# Mutating a nanobody against a Streptomyces RidA protein

The target, a RidA family protein from an unclassified Streptomyces: MTAEITRINPPRLHATPGYHHITVVEAGRTAHLAGQCPLDPTGKLVGPGDLDAQIDQVAANAATALNAVGAGPEHVVRSLIHVVSDDVAVLGDAWRRLTASVIGPAFTTASTLLGVARLGFPGQLVEVDLTAALPD

The starting binder, a 119-residue nanobody: EVQLVESGGGVVQPGGSLRLSCAASGSISSDNAMAWYRQAPGKQRELVALIGSNGLTLSADSVKGRFTISRVNAKDTVYLQMNSLRPEDTALYYCYMLQYLDGRGYQYWGQGTLVTVSS

Co-folded model of the target and the binder:
Amino acid sequence: MTAEITRINPPRLHATPGYHHITVVEAGRTAHLAGQCPLDPTGKLVGPGDLDAQIDQVAANAATALNAVGAGPEHVVRSLIHVVSDDVAVLGDAWRRLTASVIGPAFTTASTLLGVARLGFPGQLVEVDLTAALPD
Amino acid sequence: EVQLVESGGGVVQPGGSLRLSCAASGSISSDNAMAWYRQAPGKQRELVALIGSNGLTLSADSVKGRFTISRVNAKDTVYLQMNSLRPEDTALYYCYMLQYLDGRGYQYWGQGTLVTVSS
């Protein structure tokens, strides 16, 4: 039995660029993923100075983490996207690339996109937090 | 606007194979994800397989090892190779595209192609 996930955009709120203002989830098991970072399995940064390469690695890592609990990007009900930049064009590019990635459906529910001054690993430019409603 | 047109559905025996295709036309960004979803009668639509713009794929556990999603970079066409078909694979299969274009995210659905697996 698959958890019921309902996406809602009230007509009195602005049109969204792919996410939904509200995501409603029926009671069930929830997975809270740690922020996924652009590191390979040995902990080495992938793509130093290369935001696109880092986004691709984060998307792959998030897909791996979701799979480990029997979930996919379609089960994601909340996402937070952190990008090291003060340039809104760079944030938009990150959103576009994540939307086209292997975890693109994750960004059709509730989401927050942030520009930040720094992330926790040296050279890290992007981090993505996901919450998933687990299938039964 | 984007149109997705599926083809390749049909009736097959258990253990058989089918190849679904989906042709996309219209205003298509080079950065898009495409997928196949399916819906059996009385059930919710579920993701079967997805391919991202960089070629990375994922598949539902129920079809791993049996179904393969693919596409050609120069074409806006996605394929689903379905092998070792089972009666529980019987469903209406939908093509799906997710893209970000002109500052907006768009989701597109095809009309569906029916796959029936029966003896």
């Amino acid at each position: 039995m698959t958890a019921e996930i309902t996406r809602i955009n009230p007509p009195r709120l602005h049109a969204t660029p792919g996410y939904h203002h509200i995501t409603v989830v029926e009671a069930g098991r929830t997975a809270h993923l740690a922020g996924q970072c652009p590191l390979d399995p040995t902990g080495k940064l992938v793509g130093p100075g290369d935001l696109d390469a880092q986004i691709d690695q984060v998307a792959a890592n998030a897909a791996t983490a979701l799979n480990a609990v029997g979930a996919g990007p379609e089960h994601v009900v909340r996402s937070l996207i952190h990008v090291v930049s003060d340039d809104v064009a760079v944030l938009g590019d990150a959103w576009r690339r994540l939307t086209a990635s292997v975890i693109g459906p994750a960004f059709t529910t509730a989401s927050t996109l942030l520009g930040v001054a720094r992330l926790g690993f040296p050279g890290q430019l992007v981090e993505v937090d996901l919450t998933a409603a687990l299938p039964d | 606007e984007v149109q997705l047109v599926e083809s390749g559905g049909g009736v097959v025996q258990p253990g058989g194979s089918l190849r679904l295709s989906c042709a996309a036309s219209g205003s298509i960004s080079s950065d898009n994800a495409m997928a196949w979803y399916r819906q059996a009668p009385g059930k919710q639509r579920e993701l079967v397989a997805l391919i991202g713009s960089n070629g990375l794929t994922l598949s539902a556990d129920s079809v791993k090892g049996r179904f393969t999603i693919s596409r050609v970079n120069a074409k806006d066409t996605v394929y689903l190779q379905m092998n070792s078909l089972r009666p529980e694979d019987t469903a209406l299969y939908y093509c799906y595209m997710l893209q970000y274009l002109d500052g907006r995210g768009y989701q597109y659905w095809g009309q569906g192609t029916l796959v029936t697996v029966s003896s």

The site centered on a stretch of helix and loop from target Trp95 to Thr108, flanked by Pro17, Ala60, Pro73 and Glu74. The nanobody met it with all three CDR loops and some framework residues. Numbering is sequential along each chain and follows no antibody scheme.

All structures and changes in binding described here were computed, not measured. Each design was built on the current lead, initially the starting nanobody, and compared with it.

## Leu56Ile/Leu98Asp

Binder Leu56, in CDR2, rested on target Ala60 and Val102, while Leu98, in CDR3, lay against target Thr99, Gly104, Pro105 and Thr108. The predicted outcome of Leu56Ile/Leu98Asp was a large loss in binding, and the pair was dropped.

No reliable pose emerged. Burying a charge in a leucine's place was probably costly, but the two mutations cannot be judged separately.

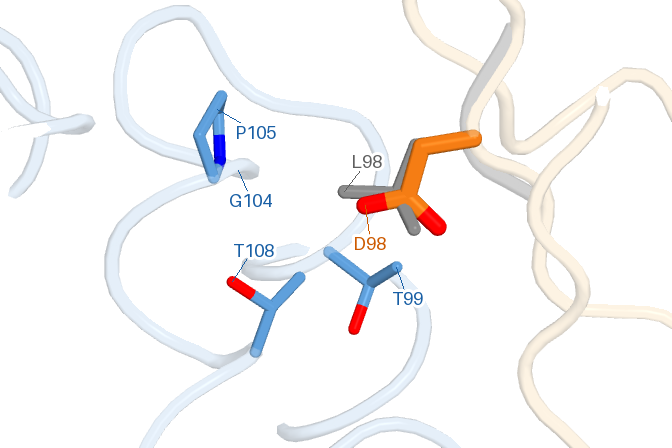
Leu98Asp overlaid on the earlier pose near target Thr99, Gly104, Pro105 and Thr108, with the old side chain gray, the new one orange and target residues blue. The close-ups each come from a single predicted structure, whose polar contacts are dashed; some don't hold up in repeat predictions, and the text doesn't count them.

## Leu58Ile

Leu58, in the binder's CDR2, packed against target Pro73 and Val102. Predicted affinity improved with Leu58Ile, which became the current lead.

The isoleucine kept only the Pro73 contact in this model, so the contacts do not explain the gain. Its branching near the backbone may have suited the local strand.

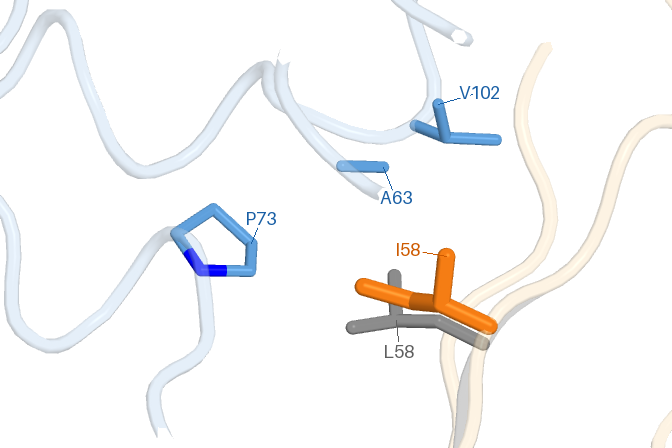
Leu58Ile with target Ala63, Pro73 and Val102.

## Ala33Asn

Binder Ala33, in CDR1, sat against target Ala100. With Ala33Asn, computed affinity fell far below that of the current lead, so alanine stayed.

The complex could not be modelled with confidence. A spot where two alanines meet probably offers little room for a larger, polar side chain.

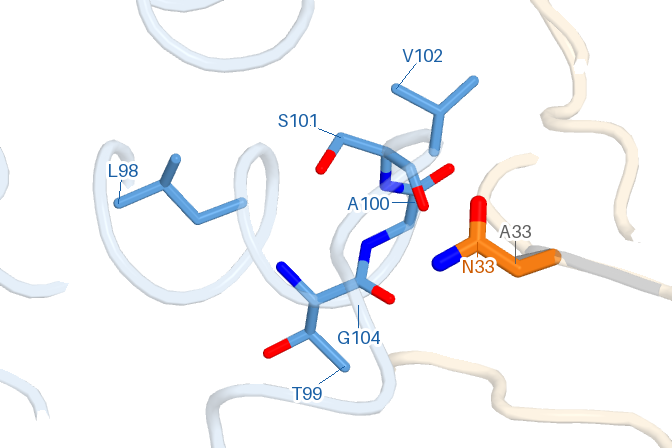
Ala33Asn overlaid on the earlier pose, beside target Thr99, Ala100, Ser101 and Val102.

## Leu50Tyr

Binder Leu50, in CDR2, touched target Val102 and Pro105. The Leu50Tyr mutation was predicted to compromise affinity severely and was discarded.

The variant had no dependable placement on the target. A rigid aromatic ring may not fit where leucine nestled between two nonpolar side chains.

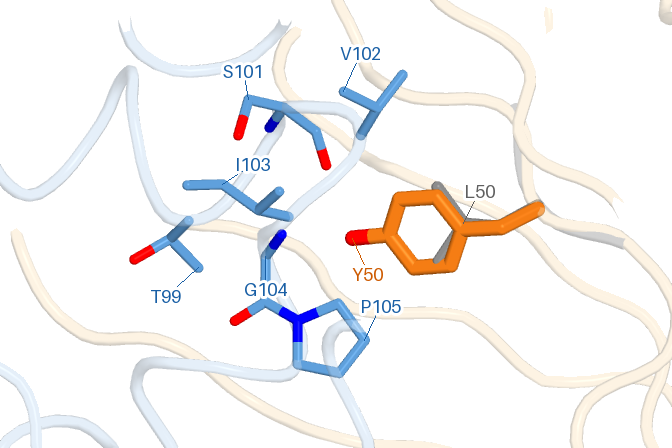
Leu50Tyr superimposed on the earlier pose, facing target residues including Val102, Gly104 and Pro105.

## Ala33Val/Leu56Gly

This design enlarged binder Ala33, next to target Ala100, and removed the Leu56 side chain that covered target Ala60 and Val102. The mutant was expected to bind far less avidly than the current lead and was set aside.

Its pose was uncertain. Crowding at position 33, lost hydrophobic contact at 56, or both could have been responsible.

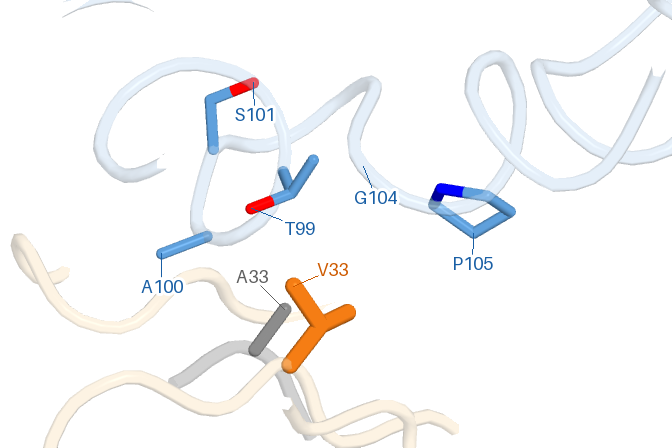
Ala33Val near target Thr99, Ala100, Ser101, Gly104 and Pro105.

## Tyr96Lys

Binder Tyr96, at the base of CDR3, only grazed target Pro105 and Thr108. Modelling Tyr96Lys suggested much poorer binding, and the tyrosine was retained.

No convincing complex formed. Such light contacts hardly explain the loss, though the ring may have supported CDR3, or a charge may have been unwelcome beside the proline.

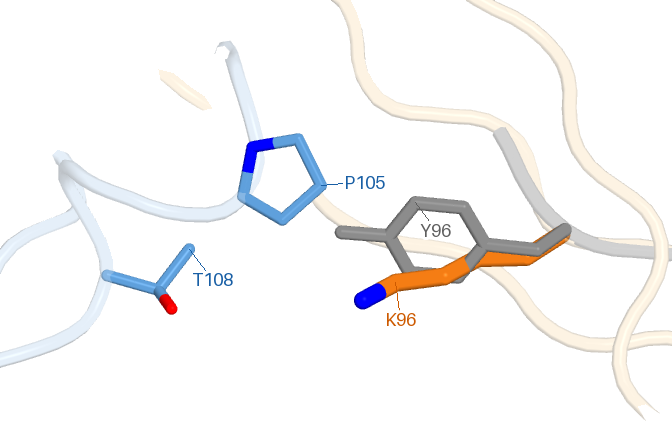
Tyr96Lys placed on the earlier pose, with target Pro105 and Thr108.

## Gln99Glu

Binder Gln99, in CDR3, made only faint contact with target Thr99. The computed result of Gln99Glu was a steep drop in binding, leaving the lead unchanged.

The model gave no trustworthy pose, and the contacts offer no reason. Since the two side chains are nearly the same shape, the added negative charge is a plausible suspect.

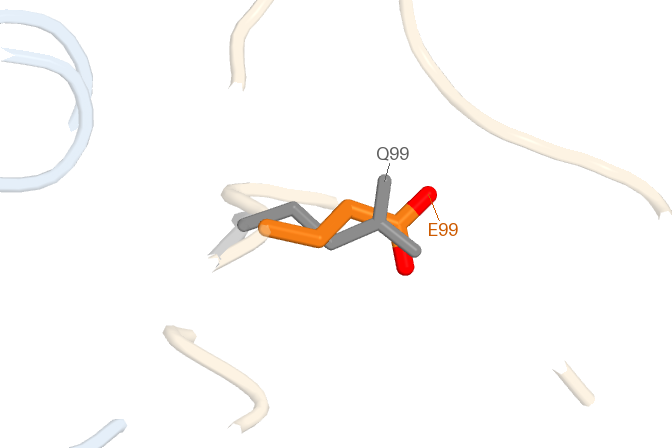
Gln99Glu overlaid on the earlier pose, with no target residue close enough to draw.

## Ala33Ile/Leu56Gly

Here isoleucine replaced binder Ala33, opposite target Ala100, and glycine again replaced Leu56, which lay on target Ala60 and Val102. Predicted affinity was badly compromised, and neither mutation was kept.

The binding mode was unresolved. Asparagine, valine and isoleucine all fit the idea that position 33 lacks space, but only asparagine was tested alone.

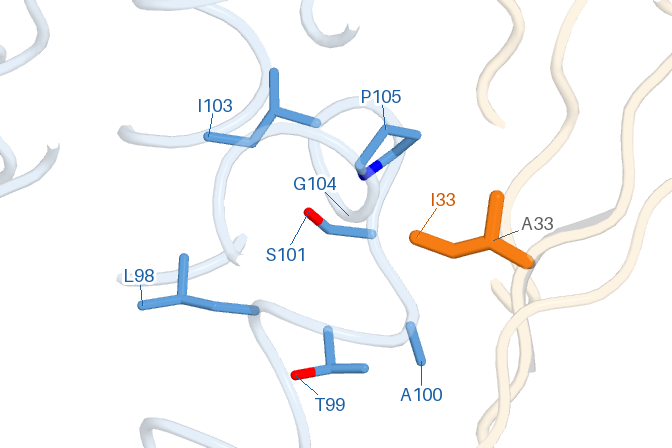
Ala33Ile set onto the earlier pose, near target residues including Thr99, Ala100 and Ser101.

## Leu50Trp

This design put tryptophan in place of binder Leu50, the partner of target Val102 and Pro105. Its modelled affinity decreased sharply relative to the current lead, so leucine remained.

As with tyrosine, no credible pose was found. The two results suggest that this spot cannot accommodate a bulky aromatic ring, even a hydrophobic one.

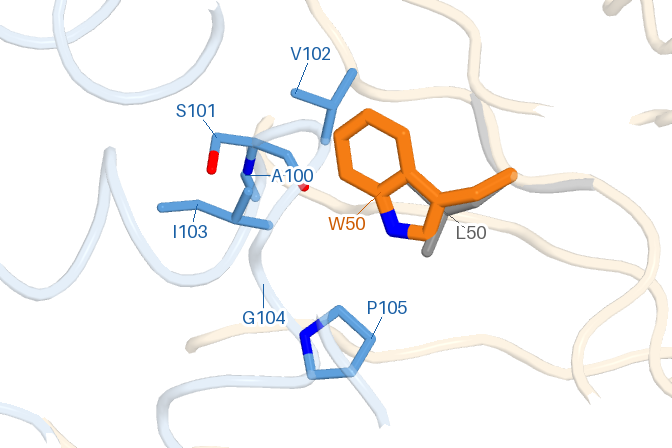
Leu50Trp laid over the earlier pose, facing target Ala100 through Pro105.

## Gly103Tyr

Binder Gly103, in CDR3, just brushed target Pro17. The Gly103Tyr mutation boosted predicted affinity and joined Leu58Ile in the current lead.

The tyrosine also did no more than brush Pro17, leaving the gain unexplained by contacts. Replacing a flexible glycine may have steadied the loop.

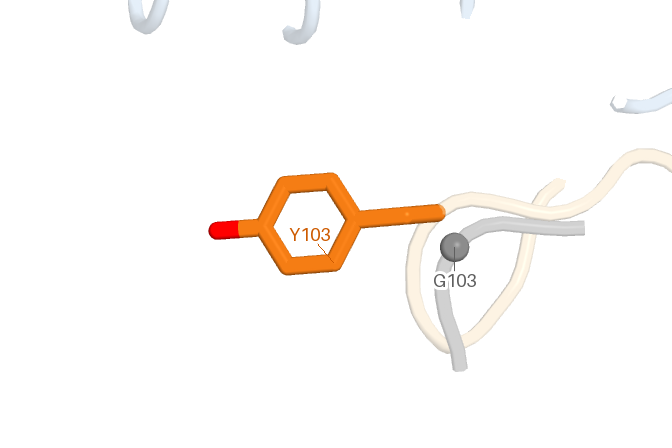
Gly103Tyr, with no target residue near enough to be shown.

## Asp31Gly

Binder Asp31, in CDR1, formed a salt bridge with target Arg96. The Asp31Gly mutant was expected to bind much more weakly than the current lead and was not pursued.

The salt bridge disappeared, leaving only a glancing contact with target Ala100. Losing the charge pair was the likely cause, although glycine could also have loosened the loop.

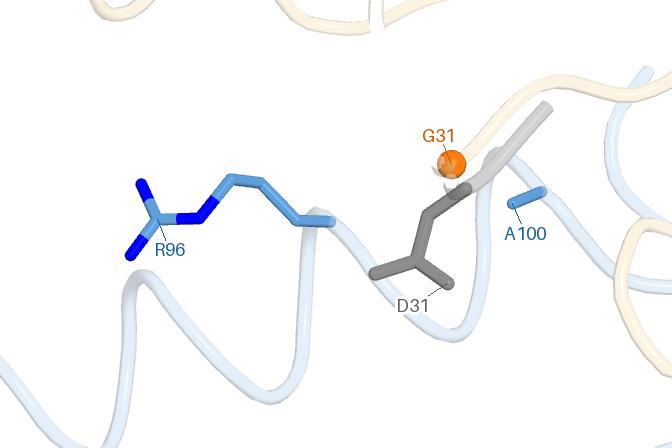
Asp31Gly with target Arg96 and Ala100.

## Asn32Asp

The neighboring binder residue, Asn32, lightly touched target Ala100. Calculations on Asn32Asp pointed to far poorer binding, so asparagine was kept.

The nanobody could not be placed reliably, which that marginal contact does not explain. A second negative charge beside Asp31 may have disturbed CDR1.

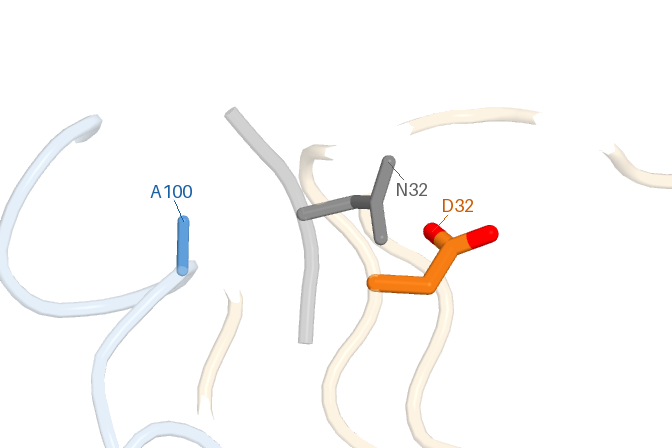
Asn32Asp beside target Ala100.

## Asp31Ser

This design swapped binder Asp31, the salt-bridge partner of target Arg96, for a small, neutral, polar residue. The predicted effect of Asp31Ser was a large loss in binding, and the lead stood.

Serine only skimmed target Arg96 and Ala100. With both glycine and serine faring poorly, the missing carboxylate looked a better explanation than loop flexibility.

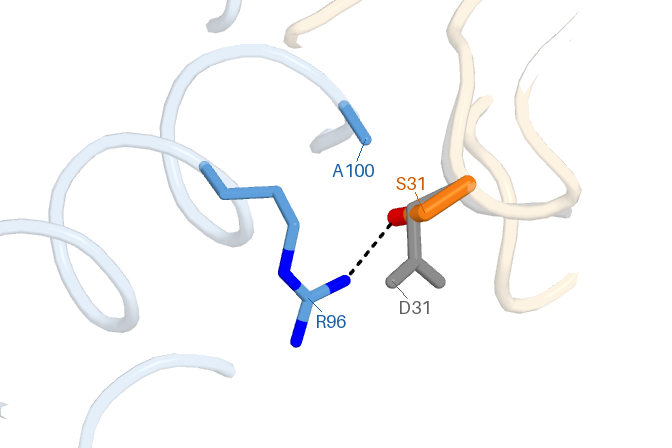
Asp31Ser with target Arg96 and Ala100.

## Ser53Ala/Gly105Asn

Binder Ser53, in CDR2, hydrogen-bonded to the backbone of target Ala100 through both its backbone and its side chain. Binder Gly105, in CDR3, made a backbone hydrogen bond with target Pro17. Computed affinity improved with Ser53Ala/Gly105Asn, and both mutations entered the current lead.

Both backbone-to-backbone bonds survived. Ala53 traded the hydroxyl's bond for packing against Ala100, and Asn105 added contacts with target Gly18 and Thr99. Binder Arg104 also gained a hydrogen bond to the backbone of target Thr16 and settled against Pro17. The closer fit probably helped, but neither mutation can be credited alone.

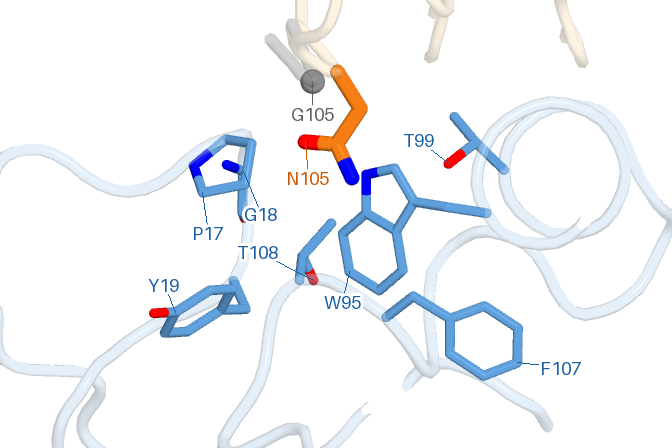
Gly105Asn among target residues including Pro17, Gly18, Tyr19 and Thr99.

## Leu56Phe

Binder Leu56, still resting on target Ala60 and Val102, was changed to phenylalanine on its own. Predicted affinity fell well below that of the current lead, and the mutation was rejected.

No well-defined pose resulted. The position may need leucine's particular size and shape, which would also fit the isoleucine and glycine designs, though those carried second mutations.

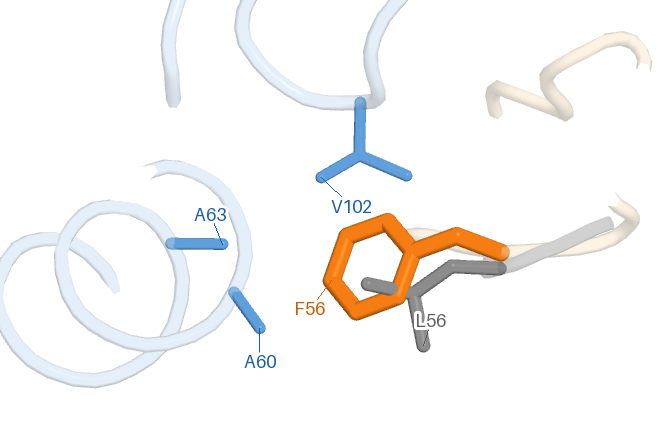
Leu56Phe overlaid on the earlier pose, with target Ala60, Ala63 and Val102.

## The final design

The best design overall carried Ser53Ala/Leu58Ile/Gly103Tyr/Gly105Asn: EVQLVESGGGVVQPGGSLRLSCAASGSISSDNAMAWYRQAPGKQRELVALIGANGLTISADSVKGRFTISRVNAKDTVYLQMNSLRPEDTALYYCYMLQYLDYRNYQYWGQGTLVTVSS

It was predicted to bind far better than the starting nanobody, with moderate confidence in the modelled interface. In this model, binder Ile58 touched both target Pro73 and Val102.

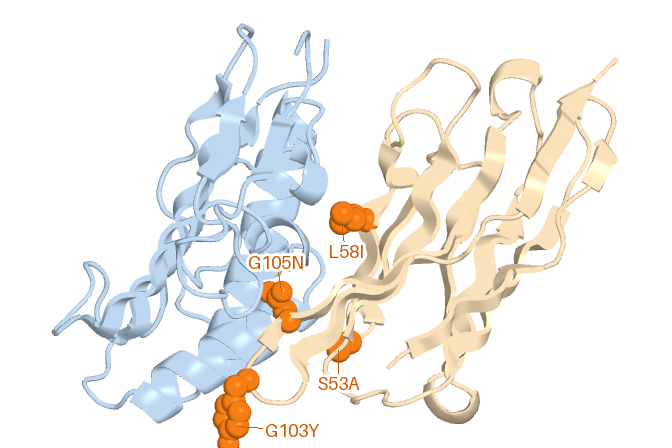
The final complex, with the target pale blue, the binder pale orange and the mutated side chains as orange spheres.

## What this target wants from a binder

The predictions favor aliphatic side chains over the target's nonpolar patch around Val102 and Pro105: leucine at binder positions 50, 56 and 98, and isoleucine at 58. They also favor aspartate at binder position 31 to pair with target Arg96, and a small alanine at 33 against target Ala100.

Backbone hydrogen bonds from binder positions 53 and 105 held target Ala100 and Pro17, with alanine and asparagine favored there as a pair. Binder Tyr100 lay against target Trp95 and Arg96 but was never varied, while tyrosine at binder position 103 helped with little direct contact.

The models argue against aromatic rings at binder positions 50 and 56, enlarging Ala33 and removing the charge at 31. They also disfavor aspartate at 32, lysine at 96 and glutamate at 99, all binder positions where light contact with the target did not mean freedom to mutate.